A nanobody against an HxlR-type helix-turn-helix protein

The nanobody covered a mostly helical surface of its target, a bacterial HTH hxlR-type domain-containing protein. Leucines and valines made much of this patch hydrophobic, with acidic and other polar side chains among them and a short loop alongside.

Target sequence: MIKKEERNSIIEICPVRNVVSRFGNKWALLVILVLSEQGTVRFNELCRLIPDVSSRVLSGTLRTLEADGLIARKVYPVVPPKVEYRLTDIGSSLVPFIVQLTEWAQTNMKSIIKHRKKLEAKQME

Starting nanobody: EVQLLESGGGEVQPGGSLRLSCAASGFTLSLGYLSWYRQAPGKQREWVSTIGVLGNTQYAESVKGRFTISRDNAKNTLYLQMSSLRAEDTAVYYCARESLLRLFYGRPGFDVWGQGTLVTVKP

The two are predicted to dock like this:
């Protein structure tokens, strides 16, 4: 008998899957990459550097990364408030893997796109 | 402040060797794509070599077998070992940390460039 509570229990018992799923999306990976290259960055600058993300999605992404200890948030008590983000040591340790994934994608993108186009053409028959 | 400083340029006879260095400050070289470029007088800057985070190297066809890119993460320094130098290798050589955001958003302007070091191969 498969129940909603049983499936949720499986997800809770699988902490690696949970952790990976929280940063394993394009917005989280892009935020980590931007911070690795720029250091400490304000929210509005992140919006500029990732121009296809909405402010709402970016805010949610940042909250998740902060909650998991991958980035640090600093609020300066000035008017208007200055809010900055940077990688933590744990967050920085992810950067080599993101760079490797990007390098892999660049190397393989022609083959991947070619196979995708072949399948799309076959499905239109 | 993020900076790159090249050194090791100079005059050399054809067939000679030089080792260029690029010292980084304000960031860690091991976290980026690192490249050498060169610009001969009156020509556009051309790509020479790249070393990735995993240590994979790539070279322009004109320098394959003669140039070797490497880095020393402990010294935070990028190197270009040049051998069998030819007159057409005469140029100002630049090191660069290339932004990976370029792969997602074109040219984001976060590349970091050195000021360059002159290599002259005498006739």
């Amino acid at each position: 008998m498969i129940k909603k509570e049983e499936r949720n229990s499986i997800i809770e018992i699988c902490p690696v899957r949970n952790v990976v799923s929280r940063f394993g999306n394009k917005w989280a990976l892009l935020v980590i990459l931007v911070l690795s290259e720029q250091g400490t960055v304000r929210f509005n600058e992140l919006c500029r550097l990732i121009p296809d993300v909405s402010s709402r999605v970016l805010s949610g992404t940042l909250r998740t990364l902060e909650a998991d200890g991958l980035i640090a948030r600093k609020v300066y008590p000035v008017v208007p408030p200055k809010v900055e983000y940077r990688l933590t040591d744990i967050g920085s340790s992810l950067v080599p893997f993101i760079v490797q994934l990007t390098e892999w994608a660049q190397t393989n993108m022609k083959s991947i796109i070619k196979h995708r186009k072949k399948l799309e053409a076959k499905q239109m028959e | 402040e993020v900076q790159l400083l090249e050194s090791g340029g100079g005059e050399v006879q054809p067939g000679g060797s030089l080792r260029l260095s690029c010292a980084a400050s304000g960031f860690t070289l091991s976290l980026g794509y690192l490249s050498w470029y060169r610009q001969a007088p009156g020509k556009q800057r051309e790509w020479v070599s790249t070393i990735g985070v995993l240590g994979n190297t790539q070279y322009a066809e004109s320098v394959k077998g003669r140039f070797t890119i490497s880095r020393d993460n402990a010294k935070n320094t990028l190197y270009l070992q040049m051998s069998s130098l030819r007159a057409e290798d005469t140029a100002v050589y630049y090191c660069a940390r290339e932004s990976l955001l370029r792969l997602f958003y074109g040219r984001p302007g976060f590349d970091v460039w050195g000021q360059g070091t002159l290599v002259t191969v005498k006739p």

All structures and outcomes here were computed, and none was tested at the bench. Residues are numbered sequentially along each chain, without an antibody numbering scheme.

At the start, the binder's CDR3 lay against target Leu30, Leu33, Val34, Glu37 and Gln38, the stretch from Leu49 to Asp52, and Val99, Thr102 and Gln106. CDR1 and CDR2 met target Pro96, Val99, Gln100 and Glu103. Each mutant carried one replacement in the baseline, meaning the best design up to that point.

1. Adopting Tyr105→Arg in CDR3 was predicted to weaken the hold on the target greatly. The tyrosine had rested against target Leu30, Ile50, Pro51 and Asp52 and hydrogen-bonded to that aspartate. With arginine, the binder could not be placed reliably. A possible salt bridge was apparently no substitute for a ring that covered nonpolar surface while also offering a hydroxyl.

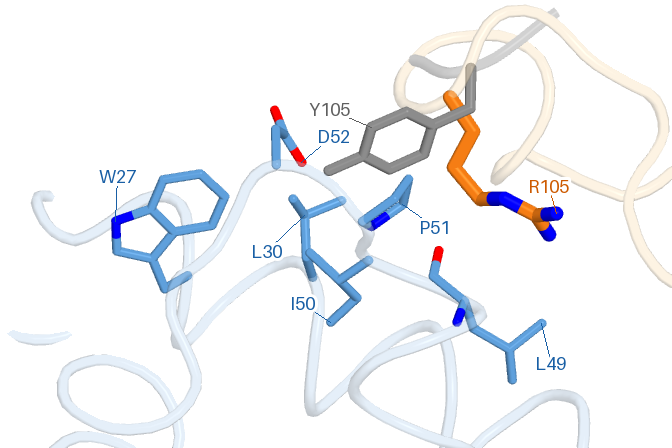
Binder Tyr105→Arg, with the old side chain in gray, the new one in orange, and target residues including Leu30, Ile50, Pro51 and Asp52 in blue. Each close-up shows one of several predicted models, with close polar atoms joined by dashes; the text goes by what most predictions agree on, which may be fewer bonds.

2. In terms of predicted binding, Arg97→Glu in CDR3 was a long step backward from the baseline. The arginine had only grazed target Glu37, yet the mutant had no convincing binding mode. The charge reversal may have repelled that glutamate or disturbed the base of the binder's loop.

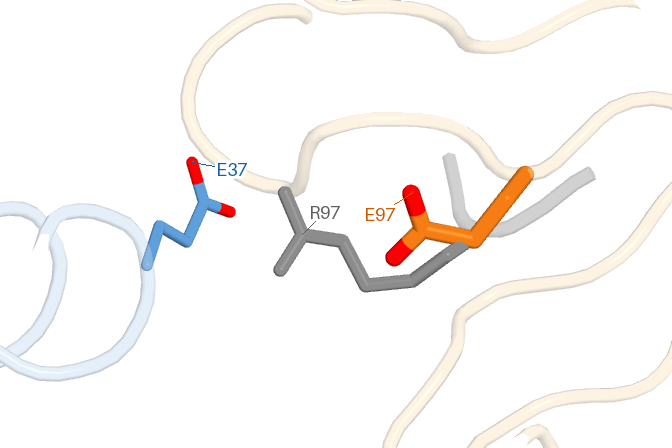
Binder Arg97→Glu near target Glu37.

3. Introducing Leu101→Asp in CDR3 brought a steep decline in modelled binding. The leucine had nestled against target Leu33 and Val34, and with aspartate no dependable complex emerged. Stripping water from a carboxylate to set it against hydrocarbon was probably too costly.

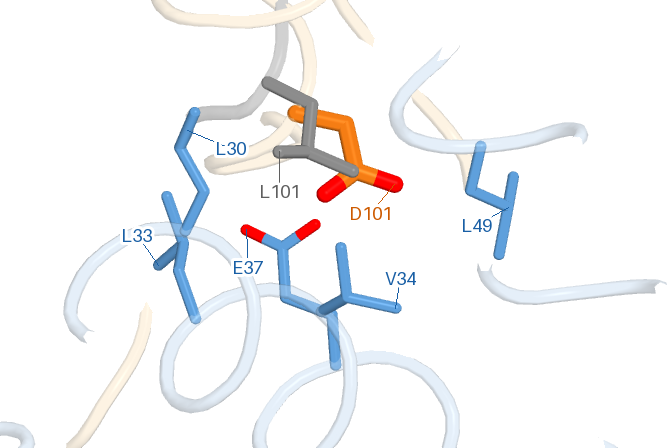
Binder Leu101→Asp, overlaid on the earlier pose, with target Leu30, Leu33, Val34, Glu37 and Leu49.

4. In models of the complex, the CDR3 mutant Leu100→His bound more favorably than the baseline. Histidine kept the leucine's contacts with target Leu33 and Val99 and its backbone hydrogen bond to Glu37, and added packing and a hydrogen bond with target Glu103. Binder Val53, Leu54 and Leu103 also picked up target Glu103, Trp104 and Thr102, respectively. A ring that can both pack and donate a hydrogen bond seemed to suit this border between greasy and acidic surface. His100 was carried forward.

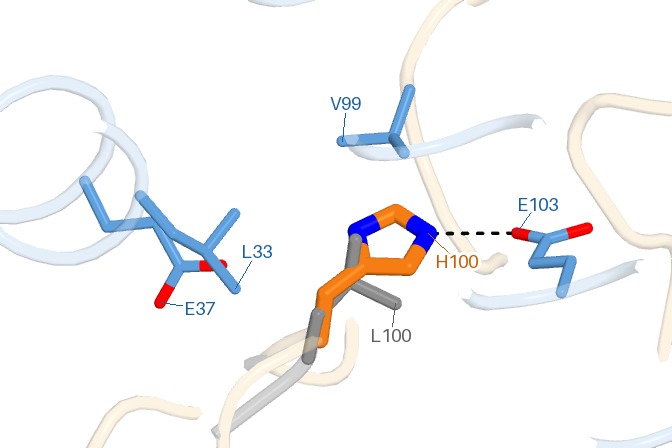
Binder Leu100→His among target Leu33, Glu37, Val99 and Glu103.

5. The CDR3 mutant Leu103→Asn showed much poorer predicted binding. Leucine had leaned on target Thr102 and Gln106, whereas asparagine left the binder's position uncertain. Both partners are polar, but their methyl and methylene groups probably preferred a nonpolar neighbor.

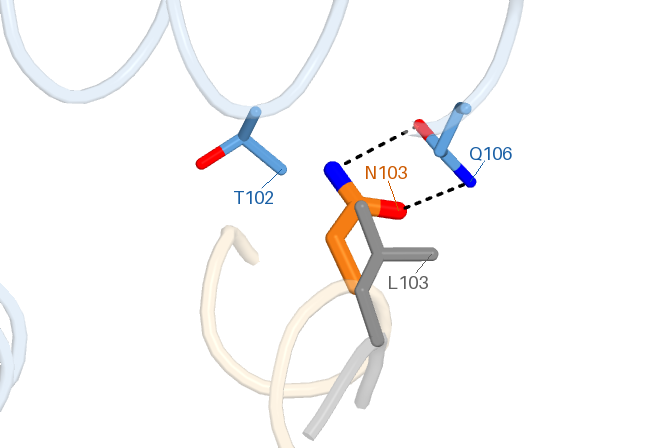
Binder Leu103→Asn beside target Thr102 and Gln106.

6. With Val53→Pro in CDR2, the target was expected to be held more weakly. Proline still touched target Val99 and Glu103 but lost valine's backbone hydrogen bond to Glu103, consistent with its lack of an amide hydrogen. Binder Tyr33 gained a hydrogen bond to that glutamate, while binder His100 let go of it and binder Leu54 left target Trp104.

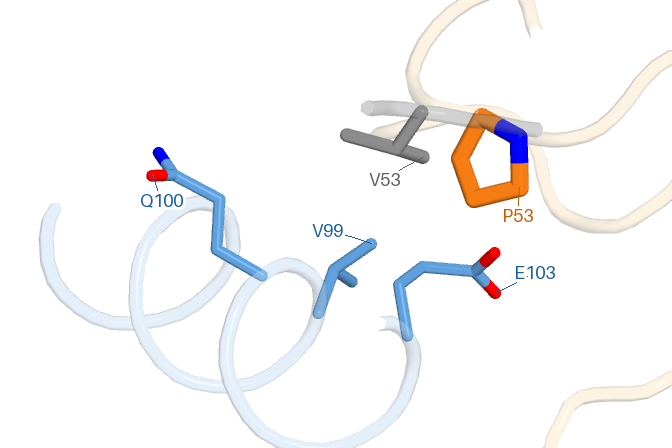
Binder Val53→Pro with target Val99, Gln100 and Glu103.

7. For computed binding, Glu98→Lys in CDR3 was neither a clear gain nor a clear loss. Neither side chain made lasting contact with the target, which may explain the tolerance. Elsewhere, binder Leu101 gained contacts with target Glu37 and Leu49, while binder Leu54, Tyr105 and Phe110 lost target Glu103, Ile50 and Gln38, respectively. The baseline kept Glu98.

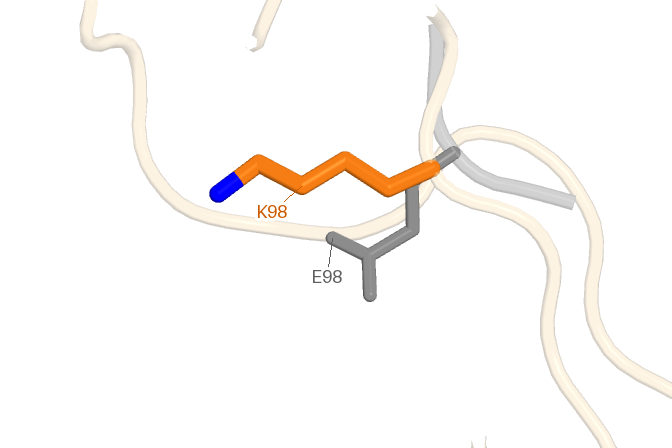
Binder Glu98→Lys, with no target residue near enough to draw.

8. Putting Leu103→Phe into CDR3 gave an improvement in predicted binding. Phenylalanine met target Thr102 and Gln106 just as leucine had, so the partners alone did not explain the gain. Its flat, nonpolar ring may have fitted that stretch of helix more closely. Phe103 joined His100 in the baseline.

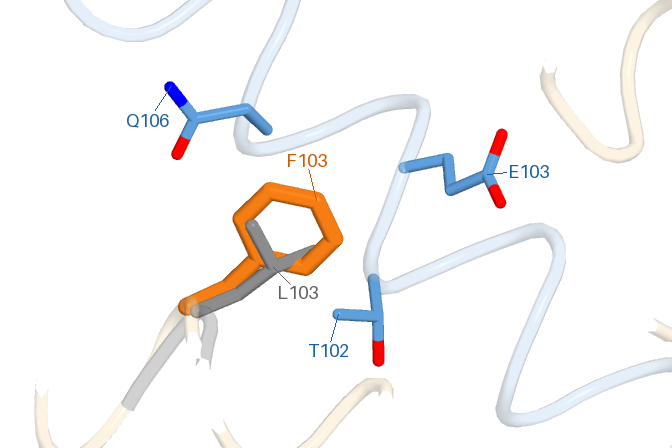
Binder Leu103→Phe with target Thr102, Glu103 and Gln106.

9. Modelled on this new baseline, the Val53→Pro mutant bound far less favorably. The backbone hydrogen bond to target Glu103 disappeared again, now along with valine's contact with target Gln100. Binder His100 and Leu54 again lost target Glu103 and Trp104, respectively. New contacts, including hydrogen bonds from binder Tyr33 to target Glu103 and from binder Arg97 to the backbone of target Glu37, evidently did not compensate.

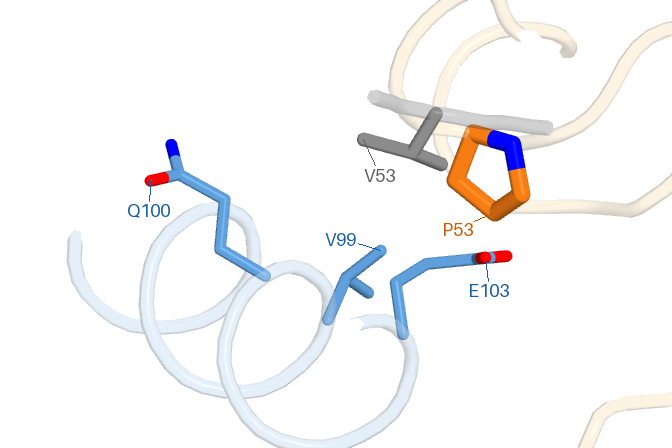
Binder Val53→Pro beside target Val99, Gln100 and Glu103.

10. The CDR1 mutant Gly32→Tyr showed poorer computed binding. Glycine had made no persistent contact, and tyrosine reached target Glu37. Binder Leu54 gained a backbone hydrogen bond to target Glu103 but left Trp104, and Glu103 lost its packing with binder Val53 and its hydrogen bond with binder His100. Binder Asp111 also came close to the like charge of target Glu37. These shifts probably outweighed the added contacts.

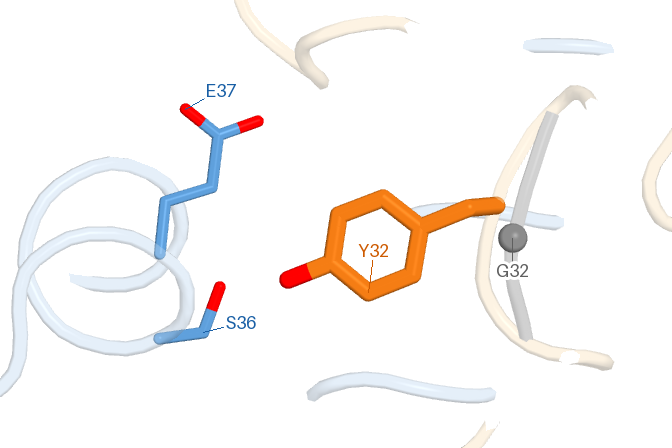
Binder Gly32→Tyr near target Ser36 and Glu37.

11. Adopting Gly52→Thr in CDR2 was predicted to loosen the grip on the target considerably. Glycine had only brushed target Glu103, whereas threonine packed against it and hydrogen-bonded to it. Binder Asn56 and the Leu54 backbone bonded to it too, but binder Tyr33 and Val53 lost their packing there, and Leu54 left target Trp104. Glycine may have left room for a better arrangement around the glutamate.

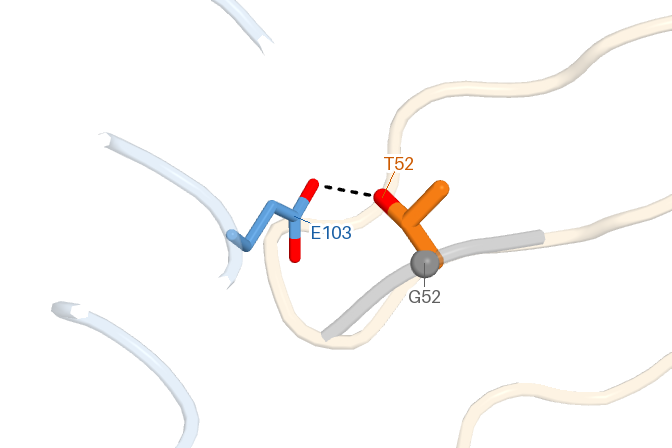
Binder Gly52→Thr next to target Glu103.

12. In terms of modelled binding, Phe103→Trp in CDR3 was a step back from the baseline. Tryptophan retained target Thr102 and Gln106 and added Glu103, so the contacts offered no obvious cause. The indole may have been too bulky to sit as well as a phenyl ring.

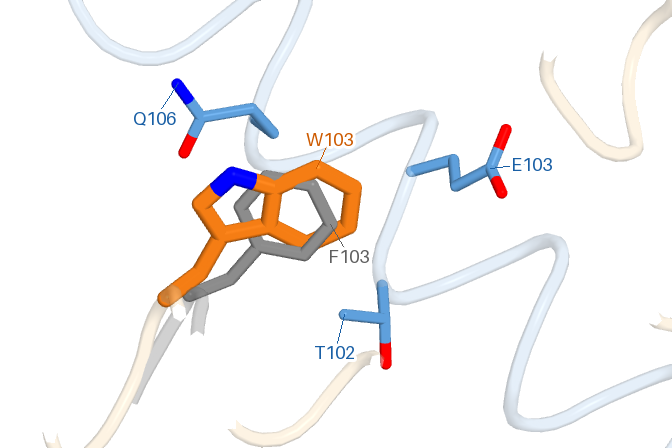
Binder Phe103→Trp with target Thr102, Glu103 and Gln106.

13. Introducing Leu101→His in CDR3 produced a decline in expected binding. Histidine kept the leucine's contact with target Val34 but lost Leu33, and binder Leu54 came off target Trp104. Together with the aspartate mutant, this suggested a preference for a nonpolar side chain here.

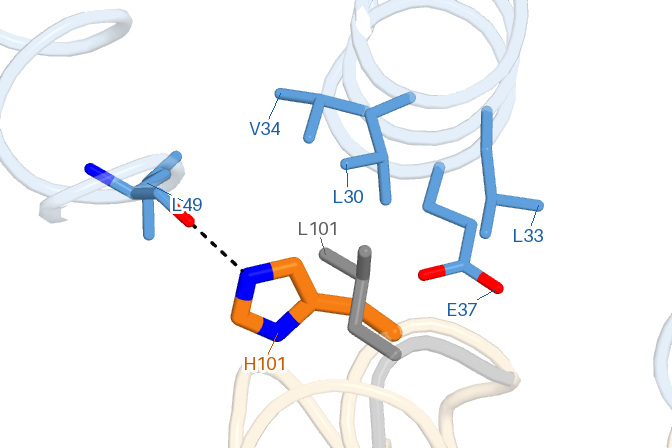
Binder Leu101→His among target Leu30, Leu33, Val34, Glu37 and Leu49.

14. In the calculations, the CDR3 mutant Phe104→Ser bound much less favorably than the baseline. The ring had bridged target Leu30, Leu33 and Thr102, and with serine no trustworthy pose was found. Such a small, polar side chain presumably left that largely hydrophobic site unfilled.

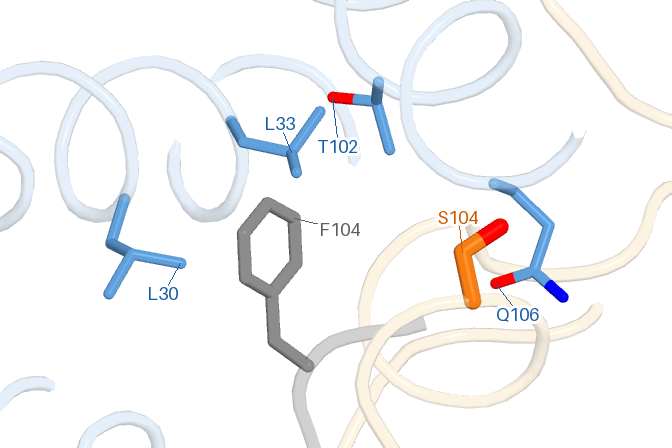
Binder Phe104→Ser, overlaid on the earlier pose, with target Leu30, Leu33, Thr102 and Gln106.

15. The CDR3 mutant Ser99→Tyr showed far poorer predicted binding. Serine had hydrogen-bonded to target Glu37, while the mutant could not be positioned with any assurance. Tyrosine also carries a hydroxyl, but at the end of a large ring that probably did not fit.

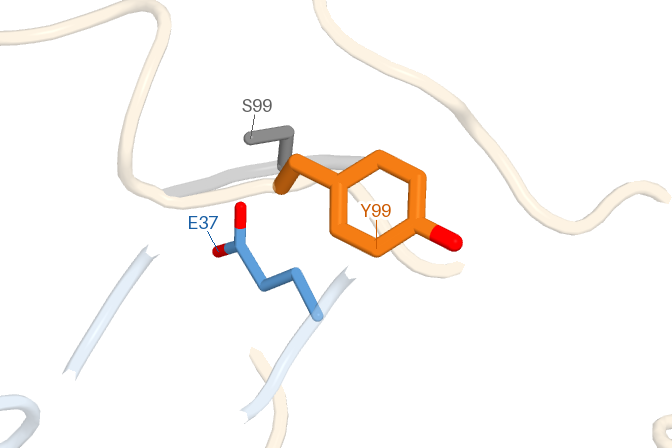
Binder Ser99→Tyr beside target Glu37.

16. With Phe103→Tyr in CDR3, the target was expected to be held much more weakly. The ring still lay on target Thr102 and Gln106, but binder Tyr33 and Leu54 lost target Glu103 and Trp104, respectively. The added hydroxyl may have been hard to accommodate, though the contacts hardly accounted for so large a drop.

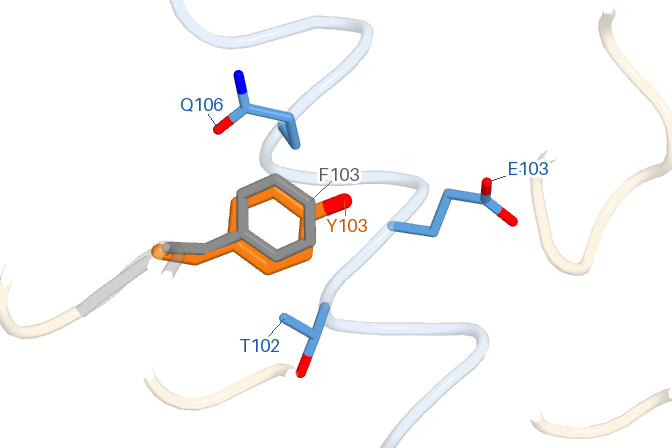
Binder Phe103→Tyr with target Thr102, Glu103 and Gln106.

17. For predicted binding, Phe110→Pro in CDR3 was a major setback. Phenylalanine had covered target Gln38 and Leu49, and proline kept neither. Binder Arg97 and Leu101 gained hydrogen bonds with target Glu37, but binder His100 traded target Glu103 for Thr102, and binder Leu54 left target Trp104. Both the missing ring and a constrained backbone may have contributed.

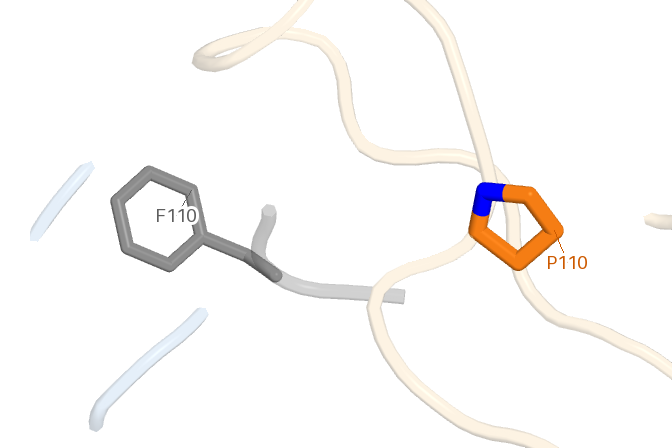
Binder Phe110→Pro, with the old binder overlaid on the new pose and no target residue near enough to draw.

The best design combined Leu100→His and Leu103→Phe. It was predicted to bind far better than the starting nanobody, although its interface was modelled with only moderate confidence.

Final nanobody: EVQLLESGGGEVQPGGSLRLSCAASGFTLSLGYLSWYRQAPGKQREWVSTIGVLGNTQYAESVKGRFTISRDNAKNTLYLQMSSLRAEDTAVYYCARESHLRFFYGRPGFDVWGQGTLVTVKP

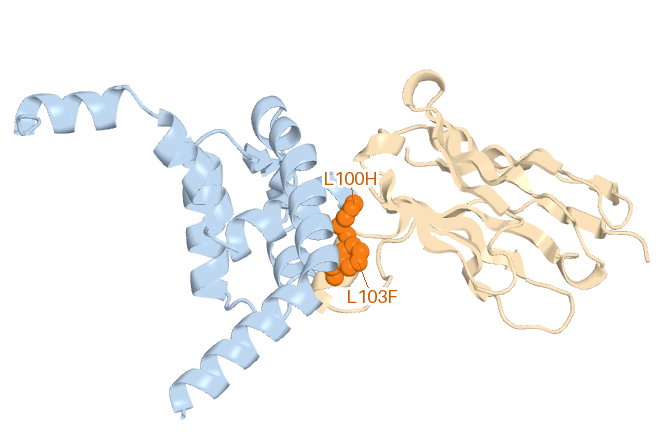
The final complex, with the target in pale blue, the binder in pale orange and the side chains that differ from the start as orange spheres.

The predictions favored a binder whose CDR3 laid hydrophobic side chains across the target: Leu101 on target Leu33 and Val34, Phe104 on target Leu30, Leu33 and Thr102, Tyr105 on the target's Ile50 to Asp52 loop, and Phe110 on target Gln38 and Leu49. At binder position 103, facing target Thr102 and Gln106, phenylalanine did better than leucine, asparagine, tryptophan or tyrosine.

They also favored well-placed partners for the target's glutamates. Target Glu37 was served by the binder's small Ser99 and the His100 backbone, with Arg97 nearby, and target Glu103 by the binder's His100 ring and Val53 backbone. The changes to avoid were charged or polar replacements at the hydrophobic positions, an acid at binder 97, proline at 53 or 110, and the larger side chains tried at 32, 52 and 99. Added hydrogen bonds were favored when the surrounding packing stayed intact.